Student: The target is a DUF1659 domain-containing protein from Selenomonadaceae, possibly a single domain of it: MAVKKTGAATKLILKVQMGTDKKGLPTYGQRMVQNVNPALGDEDFLAIGKSLGGLQSHTLKDVMRQDAAALTEE

The starting binder is an antibody Fv: VH: QVQLVQSGAEVKKPGSSVKVSCKASGYTPNIYFDHWVRQAPGQGLEWIGVIAPIFGETAYNQKFKGRATITADKSTSTAYMELSSLRSEDTAVYYCARLSLTSSPGHQFSFVWGQGTLVTVSS VL: QIQLTQSPSSLSASVGDRVTITCSASSSFIFLYWYQQKPGKAPKAWIYKASTLESGVPSRFSGSGSGTDYTLTISSLQPEDFATYYCQQFFQAYATFGGGTKVEIK

Backbone model:
């Protein structure tokens, strides 16, 4: 009985600063891209996230990678 | 493999506009960057700008700010570059070049180039 | 804005010669690429991330460097290497090309 990953999904998430609150603390939002190639290495993933962040107006706080998959039995 | 096919050569008068298209065939990932580059006769490569179609956001070489407009249609995998207020020094071959995110090991950030579009600006 | 300075702008060399082309940047960046362009053709990707040869590139080509100073070397120049070579940097979606180095074969 073998266990197999299926339905691999990778998301790229940009955490961007939206502004500051009344106490001067930063507030954040997210921009998400679904269905990024799961085989993409982290160095290139970060470079892509920084490139997308450089094209938009909010200050880029983080580039985040989220990977998910289902586990099934064969 | 992605292939980029550009629209045909154009002859334009000074003061007019040109819009060059660049259609991709083959697999298109969610994230890619379509760049536009030109080369005047006997000259080097000059970057015009870029679009990331996932969000529709653009950046331009400051030299072309106000004259160049880069757009994209994700549904047809086609990018466009429009250059207005044409002058004779805008005579060049205009290239689209796609930086795309493939699963190829070690080569995930390489440009694929279109064949080029000659734009001639003359009176 | 990053500026790339290629040197020399042109050179003439004999078959079998070792040829070295330099590319210097005004500030650091993430990635450097090299392209070969023959007359009337679109540029071809030649060297990926400073040192990795693209598929089909002959082993006589090599790239090296880091930071702001990079080289492309042809160990034994061949007639088919007649072309213009461009360096190109990539930093956060922005791209800049060097001025090019035209290689002519005597």
């Amino acid at each position: 009985m073998a266990v197999k990953k299926t339905g691999a999904a990778t998301k790229l998430i940009l955490k961007v600063q939206m502004g500051t609150d009344k106490k001067g603390l930063p507030t954040y939002g997210q921009r998400m891209v679904q269905n990024v190639n799961p085989a993409l290495g982290d160095e290139d993933f970060l470079a892509i996230g920084k490139s997308l962040g450089g094209l938009q107006s909010h200050t880029l706080k983080d580039v985040m990678r989220q990977d998910a998959a289902a586990l099934t039995e064969e | 493999q992605v292939q980029l096919v550009q629209s045909g050569a154009e002859v334009k008068k000074p003061g007019s506009s040109v819009k060059v298209s660049c259609k991709a065939s083959g697999y298109t990932p969610n994230i890619y960057f379509d760049h536009w580059v030109r080369q005047a006769p006997g000259q080097g490569l000059e970057w015009i700008g870029v679009i990331a179609p996932i969000f529709g956001e653009t950046a331009y070489n400051q030299k072309f700010k106000g004259r160049a407009t880069i757009t994209a249609d994700k549904s047809t995998s086609t990018a466009y570059m429009e250059l207005s207020s044409l002058r004779s020094e805008d005579t060049a071959v205009y290239y689209c070049a796609r930086l795309s995110l493939t699963s190829s090991p070690g080569h995930q950030f390489s440009f694929v180039w279109g064949q080029g579009t000659l734009v001639t600006v003359s009176s | 804005q990053i500026q790339l300075t290629q040197s020399p702008s042109s050179l003439s060399a004999s078959v079998g010669d070792r040829v070295t082309i330099t590319c210097s940047a005004s500030s650091s960046f993430i990635f450097l690429y090299w392209y070969q362009q023959k007359p009337g053709k679109a540029p071809k990707a030649w060297i990926y991330k400073a040192s990795t040869l693209e598929s089909g590139v002959p082993s006589r080509f090599s790239g090296s460097g880091s930071g702001t100073d990079y080289t492309l070397t042809i160990s034994s120049l061949q007639p088919e290497d007649f072309a213009t070579y461009y360096c190109q940097q990539f930093f956060q979606a922005y791209a800049t090309f060097g001025g090019g180095t035209k290689v002519e074969i005597k």

How does it sit?

Tutor: All structures and binding outcomes here are computed predictions, not measurements. Numbering runs sequentially along each chain, not by an antibody scheme.

VH Ile31, Phe33, Leu101 and Phe109 cover a target helix bearing Ile48, Leu52 and Leu55. VH Ile54 and Phe55 rest on target Val33 in a strand, where VH Asn30 hydrogen-bonds to the Gln34 backbone. Salt bridges join VH Glu57 to target Arg31 and VL Lys49 to target Asp44. This design is our reference until a better mutant replaces it.

Student: True or false: VH Ser103 to Pro, Gln108 to Leu and Phe109 to Leu would boost affinity.

Tutor: False; predicted affinity stays about level, and the reference stands. VH Leu108 keeps the contact with target Leu40, while VH Leu109 holds target Ile48 and trades Ala47 for Asp44. VH position 103 remains peripheral.

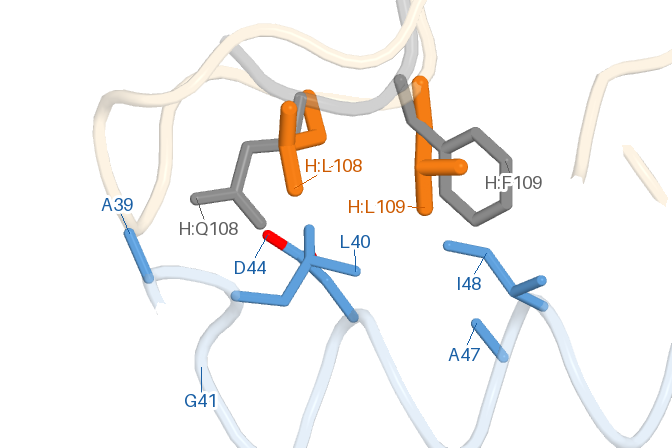
VH Gln108 to Leu and Phe109 to Leu near target Leu40, Asp44 and Ile48, with old side chains gray, new ones orange and target residues blue. Here and below, any dashes link polar atoms that lie close in one sampled model; a bond that most other predictions lack is treated as absent in the text.

Student: Do VH Phe55 to Met and VL Ala93 to Gln favour or disfavour binding?

Tutor: They disfavour predicted binding. VH Phe55 spans target Arg31, Val33 and Leu52, but methionine keeps only Leu52, and the VH Glu57 salt bridge disappears. VL Gln93 hydrogen-bonds to the target Gly54 backbone, replacing alanine's backbone bond to Ser51. Either edit could be responsible.

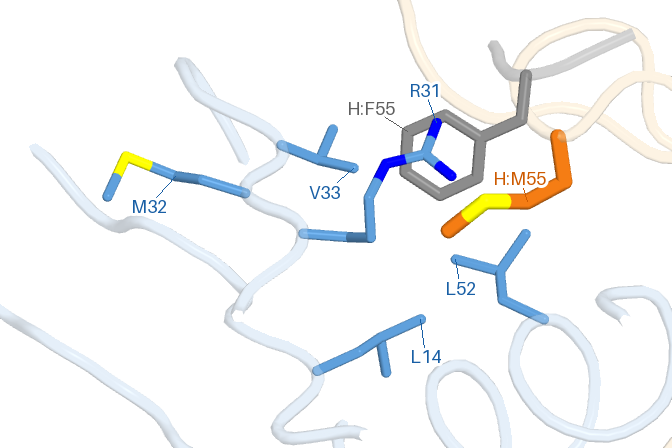
VH Phe55 to Met near target Arg31, Val33 and Leu52.

Student: Is the mutant with VL Phe31 to Tyr and Ala93 to Gly a worse binder than the reference?

Tutor: No, it is predicted to be better and becomes the reference. VL Tyr31 keeps phenylalanine's contact with target Ala47 and, now carrying a hydroxyl, hydrogen-bonds to Asp44 and the Glu43 backbone. VL Gly93 gives up most of alanine's hold on target Ser51 and Leu55. Tyrosine plausibly suits this acidic patch, though the edits share the credit.

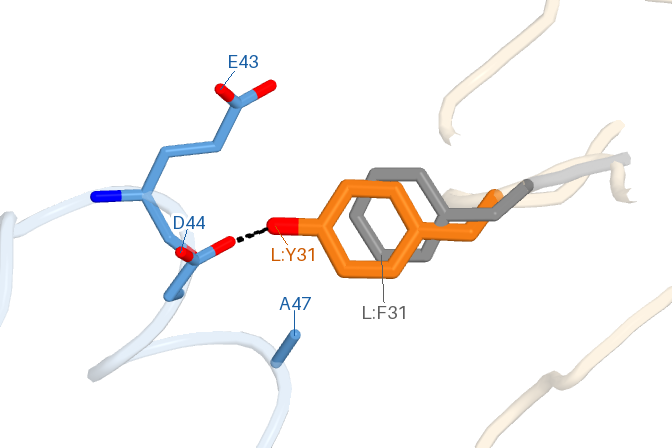
VL Phe31 to Tyr near target Glu43, Asp44 and Ala47.

Student: True or false: VH Asn30 to Arg and Ile31 to Thr would raise affinity.

Tutor: False; computed affinity falls sharply. VH Arg30 loses asparagine's hydrogen bonds to the target backbone at Gln34 and Asn35. VH Thr31, smaller and more polar than isoleucine, retains target Val33 but lets go of Ile48 and Leu52. The loop seems to loosen from both strand and helix.

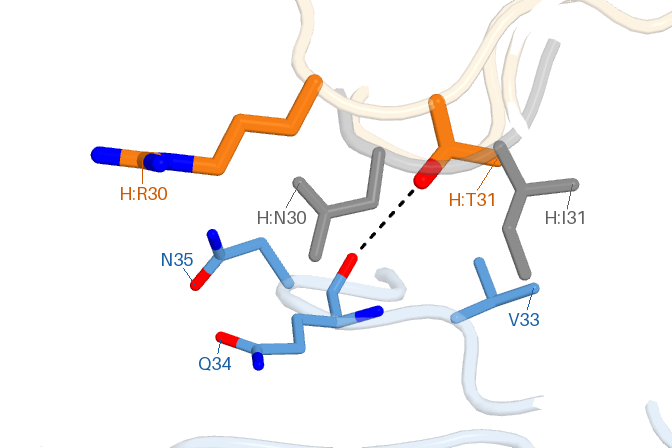
VH Asn30 to Arg and Ile31 to Thr near target Val33, Gln34 and Asn35, with the old binder laid onto the new pose.

Student: Comment on whether VH Phe33 to Asn, VH Phe55 to Leu and VL Tyr31 to Phe favour binding.

Tutor: They neither help nor hurt modelled binding, so the reference stays. VH Asn33 loses the ring's packing against the target helix, and VL Phe31 loses tyrosine's hydrogen bonds. VH Leu55 keeps only its packing on target Leu52, but adds a backbone hydrogen bond to Arg31. The contacts don't explain why so many losses cost so little.

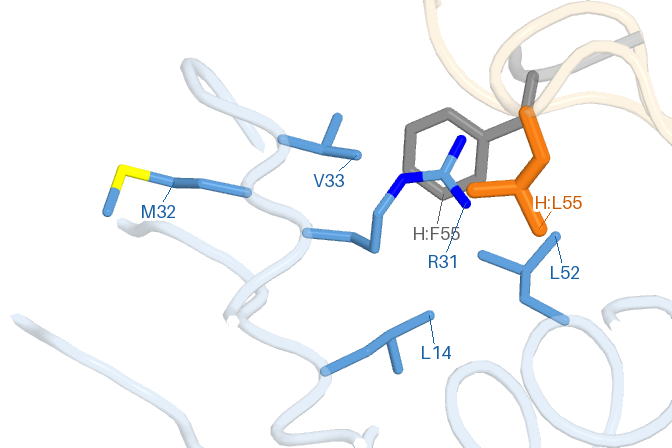
VH Phe55 to Leu near target Arg31, Val33 and Leu52.

Student: Does the VH Ser100 to Gly mutant bind worse than the reference?

Tutor: No, it is expected to bind better, and it becomes the reference. Neither residue touches the target steadily, but VH Ile31 now reaches target Leu12, and VL Phe91 meets target Lys50. Glycine's backbone freedom may let the loops settle differently.

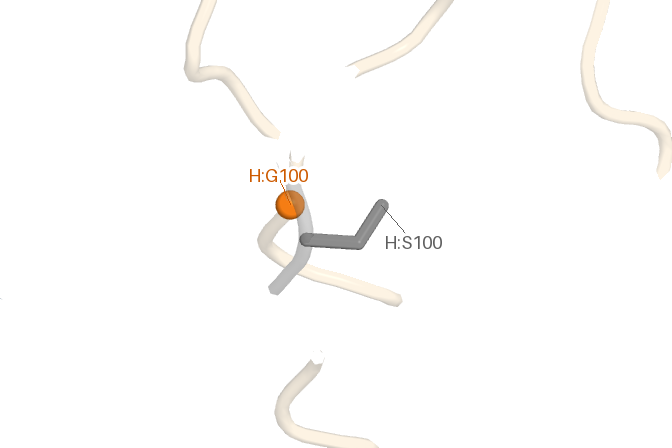
VH Ser100 to Gly, with no target residue close enough to draw.

Student: True or false: VH Val50 to Phe would boost affinity.

Tutor: False; predicted affinity drops steeply. Both residues only graze target Leu55, but the binder shifts, pulling VH Ile31 and Phe33 off target Ile48. There is probably too little room for a ring.

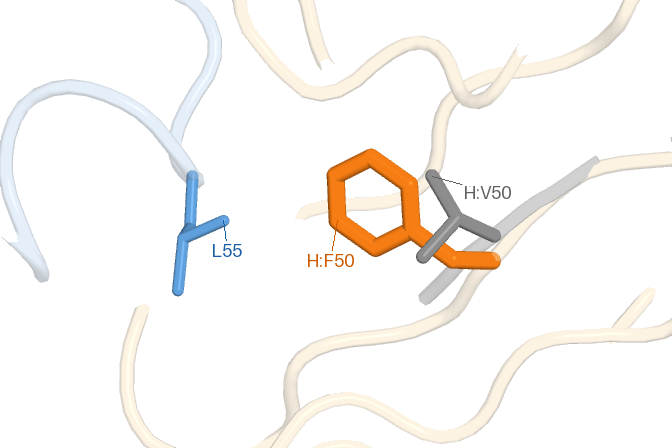
VH Val50 to Phe near target Leu55, with the old binder laid onto the new pose.

Student: Do VH Phe33 to His, VH Leu101 to Tyr and VL Tyr31 to Thr favour or disfavour binding?

Tutor: They strongly disfavour computed binding. VH His33 gains a hydrogen bond to target Ser51 but loses Ile48. VH Tyr101 meets target Ile48 in place of Asn37 and Leu40. VL Thr31, presumably too short, loses tyrosine's hold on the acidic patch. No single edit can be blamed.

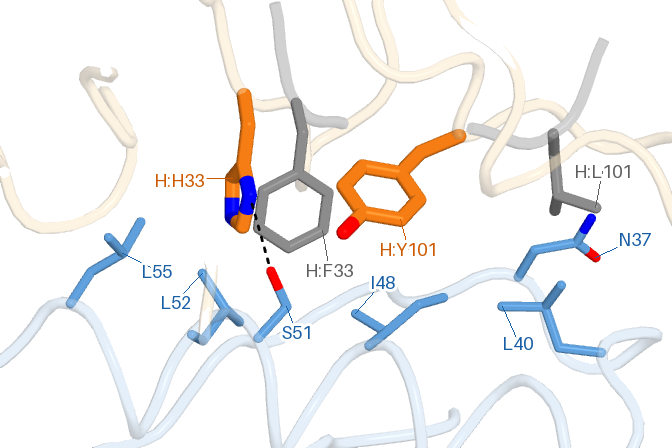
VH Phe33 to His and Leu101 to Tyr near target Asn37, Leu40, Ile48 and Ser51.

Student: Is binding worse with VH Val50 to Ile, Ala52 to Ile and Pro105 to Ser?

Tutor: Yes, it is predicted to be far worse. Both isoleucines press on target Leu55, which their predecessors only brush, while VH Ser105 loses a faint contact with target Ala39. Meanwhile VH Ile31 loses target Leu12, and VH Phe33 loses target Ile48. The added bulk may disturb more useful packing.

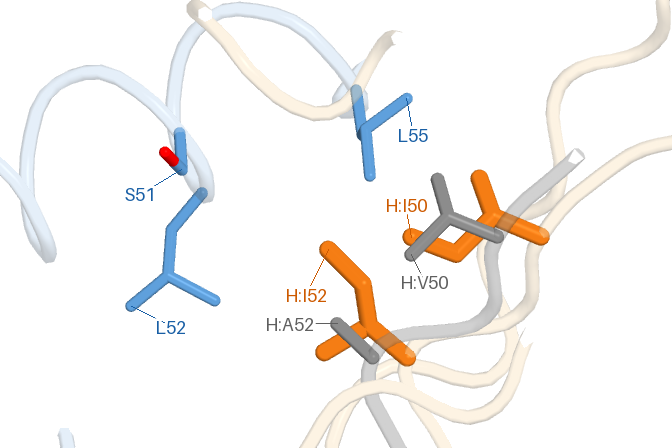
VH Val50 to Ile and Ala52 to Ile near target Ser51, Leu52 and Leu55.

Student: True or false: VH Phe55 to Trp, VH Ala59 to Phe and VL Lys49 to Arg would raise affinity.

Tutor: False; modelled affinity goes down. VH Trp55 trades target Val33 and Leu52 for Leu14 and Gln56, and VH Phe59 reaches target Ser57. VL Arg49 lies against target Ala47 without lysine's salt bridge. The binder moves, perhaps to fit the larger side chains, and VH Asn30 loses its bond to target Gln34.

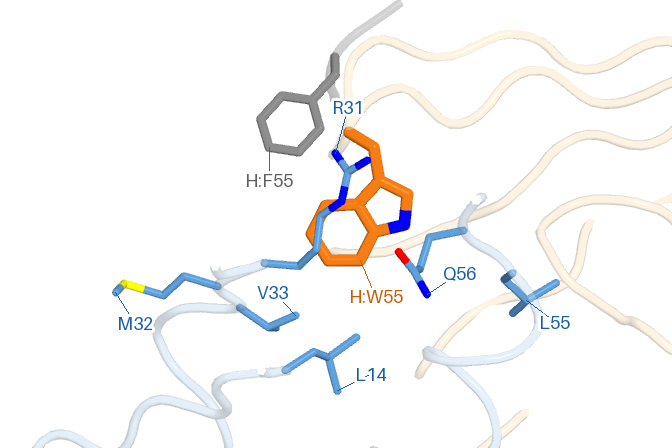
VH Phe55 to Trp near target Leu14, Arg31 and Gln56, with the old binder laid onto the new pose.

Student: Comment on whether VH Tyr27 to Arg, Phe33 to Asn and Pro105 to Ala favour binding.

Tutor: They disfavour predicted binding. VH Asn33 only skims the helix that phenylalanine covers, and the other edits remove faint contacts with target Asn37 and Ala39. The same asparagine is tolerated in an earlier mutant, so the accompanying residues probably matter.

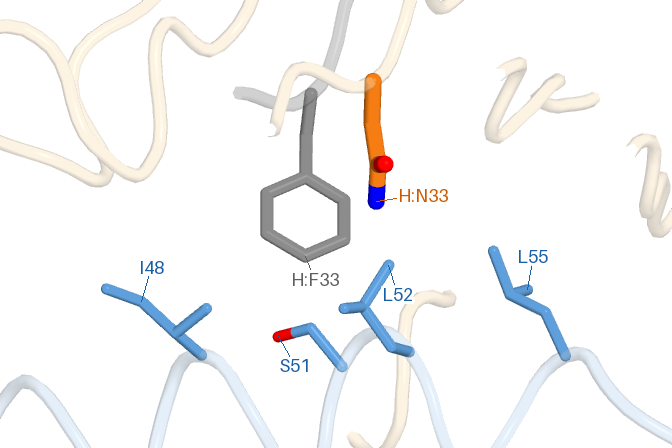
VH Phe33 to Asn near target Ile48, Ser51, Leu52 and Leu55.

Student: Is the VH Ile31 to Arg mutant a worse binder than the reference?

Tutor: Yes, its computed binding is worse. Isoleucine nestles among target Leu12, Val33 and Ile48, whereas arginine finds no stable contact, and neighbouring VH Asn30 loses its bond to target Gln34. A long, charged side chain appears ill suited to this hydrophobic patch.

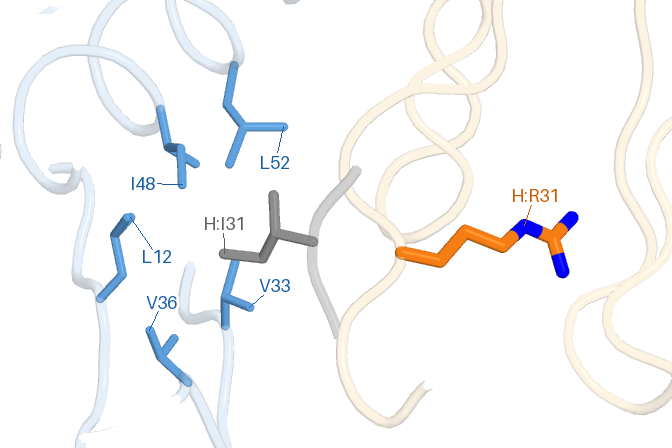
VH Ile31 to Arg near target Leu12, Val33 and Ile48.

Student: True or false: VH His107 to Tyr, VH Phe109 to Leu and VL Phe90 to Asn would boost affinity.

Tutor: False; expected affinity stays about level, and the edits are not kept. Where histidine hardly engages, VH Tyr107 hydrogen-bonds to target Asn37 and lies against Ala39 and Leu40. VH Leu109 preserves phenylalanine's contacts, but VL Asn90 loses target Ser51. Gains and losses may cancel.

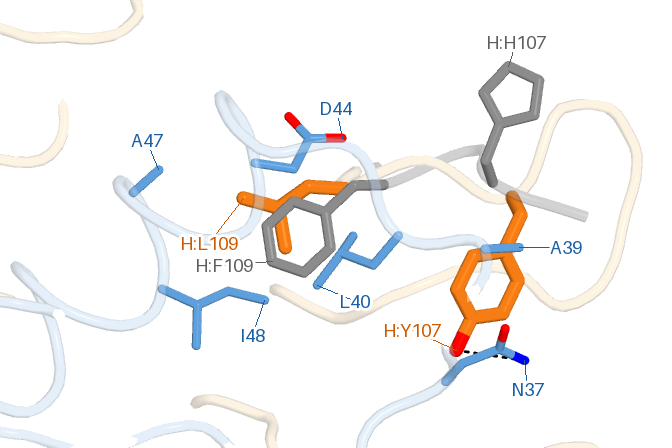
VH His107 to Tyr and Phe109 to Leu near target Asn37, Leu40, Asp44 and Ile48.

Student: Does VH Glu57 to Asp favour or disfavour binding?

Tutor: It is predicted to do neither, so glutamate stays. The shorter acid keeps the salt bridge to target Arg31 and the packing against Leu55 and Gln56, suggesting that exact length matters little here.

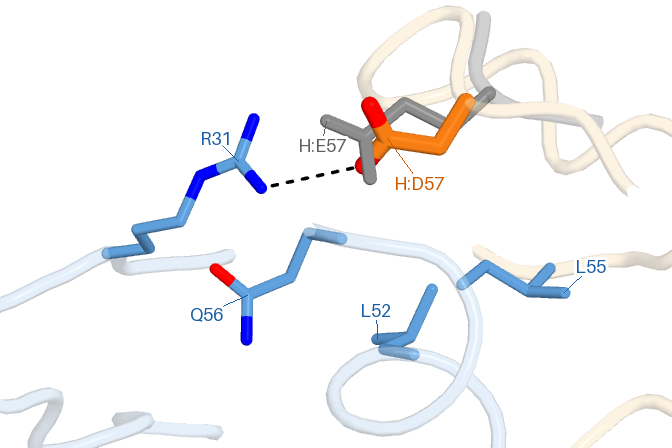
VH Glu57 to Asp near target Arg31, Leu55 and Gln56.

Student: Is binding worse with VH Leu101 to Glu, VH Ser103 to Pro and VL Tyr94 to Arg?

Tutor: No, modelled binding is better, and this mutant becomes the reference. VH Glu101 keeps leucine's packing against target Asn37 and Leu40 and adds a hydrogen bond to the Asn37 backbone. VL Arg94 bonds to the backbone of target Gly54, which tyrosine only grazes. VH Pro103 remains peripheral, and VL Lys49 gains a salt bridge to target Glu43. The new polar contacts plausibly help, though no edit is isolated.

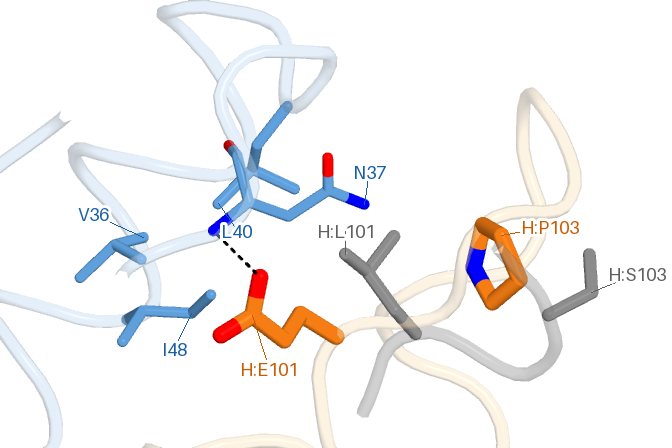
VH Leu101 to Glu and Ser103 to Pro near target Asn37 and Leu40.

Student: True or false: VH Thr58 to Tyr, VL Tyr31 to Arg and VL Gln92 to Lys would raise affinity.

Tutor: False; predicted affinity is about unchanged, and the reference stands. VL Arg31 replaces tyrosine's hydrogen bonds with a salt bridge to target Asp44, apparently another way to meet the acidic patch. VL Lys92 firms up a slight contact with target Gly54, while VH position 58 stays marginal.

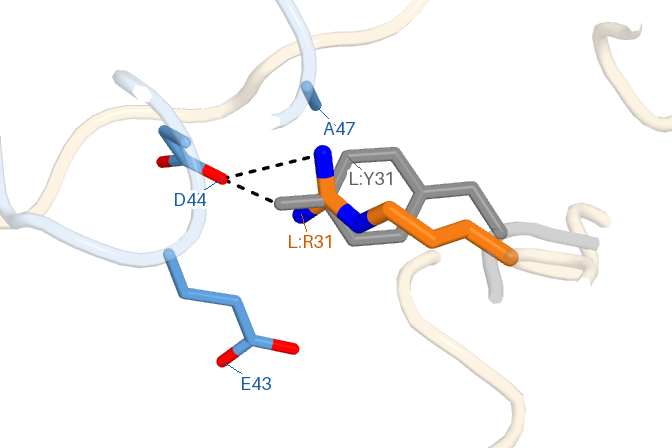
VL Tyr31 to Arg near target Glu43, Asp44 and Ala47.

Student: Comment on whether VH Thr102 to Ser and VL Gly93 to Ser favour binding.

Tutor: They disfavour computed binding. VH Ser102 loses threonine's backbone hydrogen bond to target Asn37. VL Ser93 sits more snugly against target Ser51 and Leu55 than glycine does, yet VL Tyr31 loses its bond to target Asp44. Either edit might displace the loops.

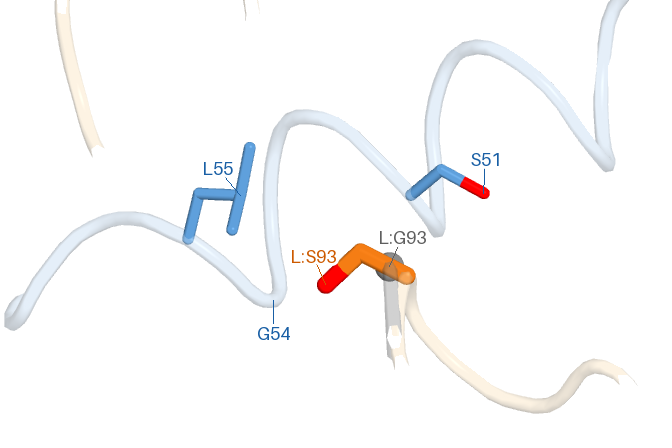
VL Gly93 to Ser near target Ser51, Gly54 and Leu55.

Student: Is the mutant with VH Ser104 to Thr and VL Phe91 to Tyr a worse binder?

Tutor: No, it is predicted to be roughly equivalent, so the reference stays. Neither position makes a lasting target contact before or after the edits.

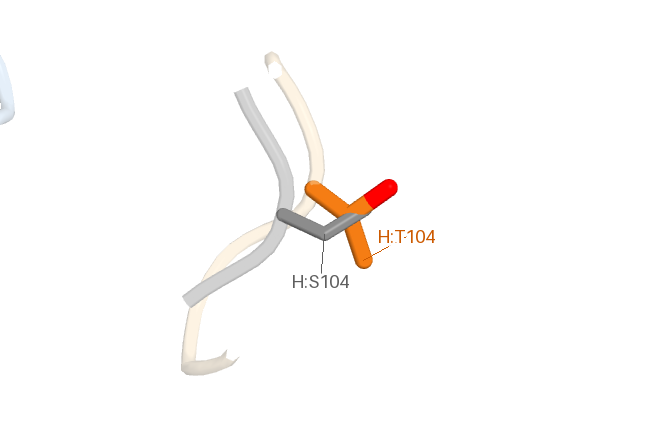
VH Ser104 to Thr, with no target residue close enough to draw.

Student: Which design is best overall?

Tutor: The one carrying VH Gly100, Glu101 and Pro103 with VL Tyr31, Gly93 and Arg94: VH: QVQLVQSGAEVKKPGSSVKVSCKASGYTPNIYFDHWVRQAPGQGLEWIGVIAPIFGETAYNQKFKGRATITADKSTSTAYMELSSLRSEDTAVYYCARLGETPSPGHQFSFVWGQGTLVTVSS VL: QIQLTQSPSSLSASVGDRVTITCSASSSFIYLYWYQQKPGKAPKAWIYKASTLESGVPSRFSGSGSGTDYTLTISSLQPEDFATYYCQQFFQGRATFGGGTKVEIK

It is predicted to bind far better than the starting design, with moderate confidence in the modelled interface.

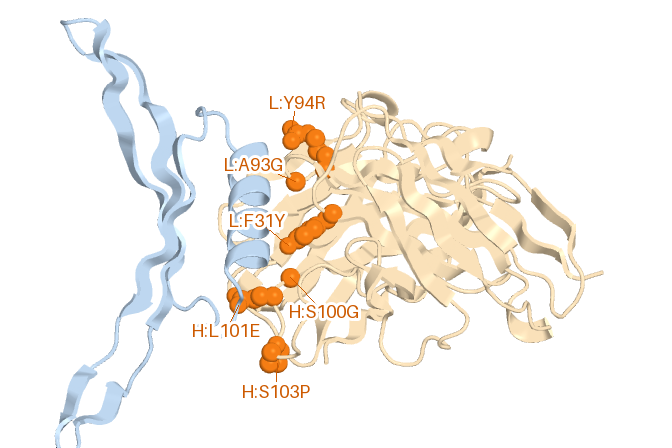
The whole final complex, with the target pale blue, the binder pale orange and side chains that differ from the start as orange spheres.

Student: What does this target want from a binder?

Tutor: The predictions favour a hydrophobic centre, with VH Ile31, Phe33, Ile54, Phe55 and Phe109 covering target Val33, Ile48, Leu52 and Leu55. The case for a nonpolar side chain is clearest at VH 31, and leucine appears acceptable at VH 109.

Around that centre they favour polar partners: an acid at VH 57 for target Arg31, and VL Lys49 plus tyrosine or arginine at VL 31 for the patch around target Asp44. VH Asn30, VH Glu101 and VL Arg94 hydrogen-bond to the target backbone. Glycine is favoured at VH 100 and possibly at VL 93.

They argue against arginine at VH 31 and extra bulk at VH 50. Less certainly, since those edits come in groups, they also discourage enlarging VH 52 or 55 and shortening VL 31.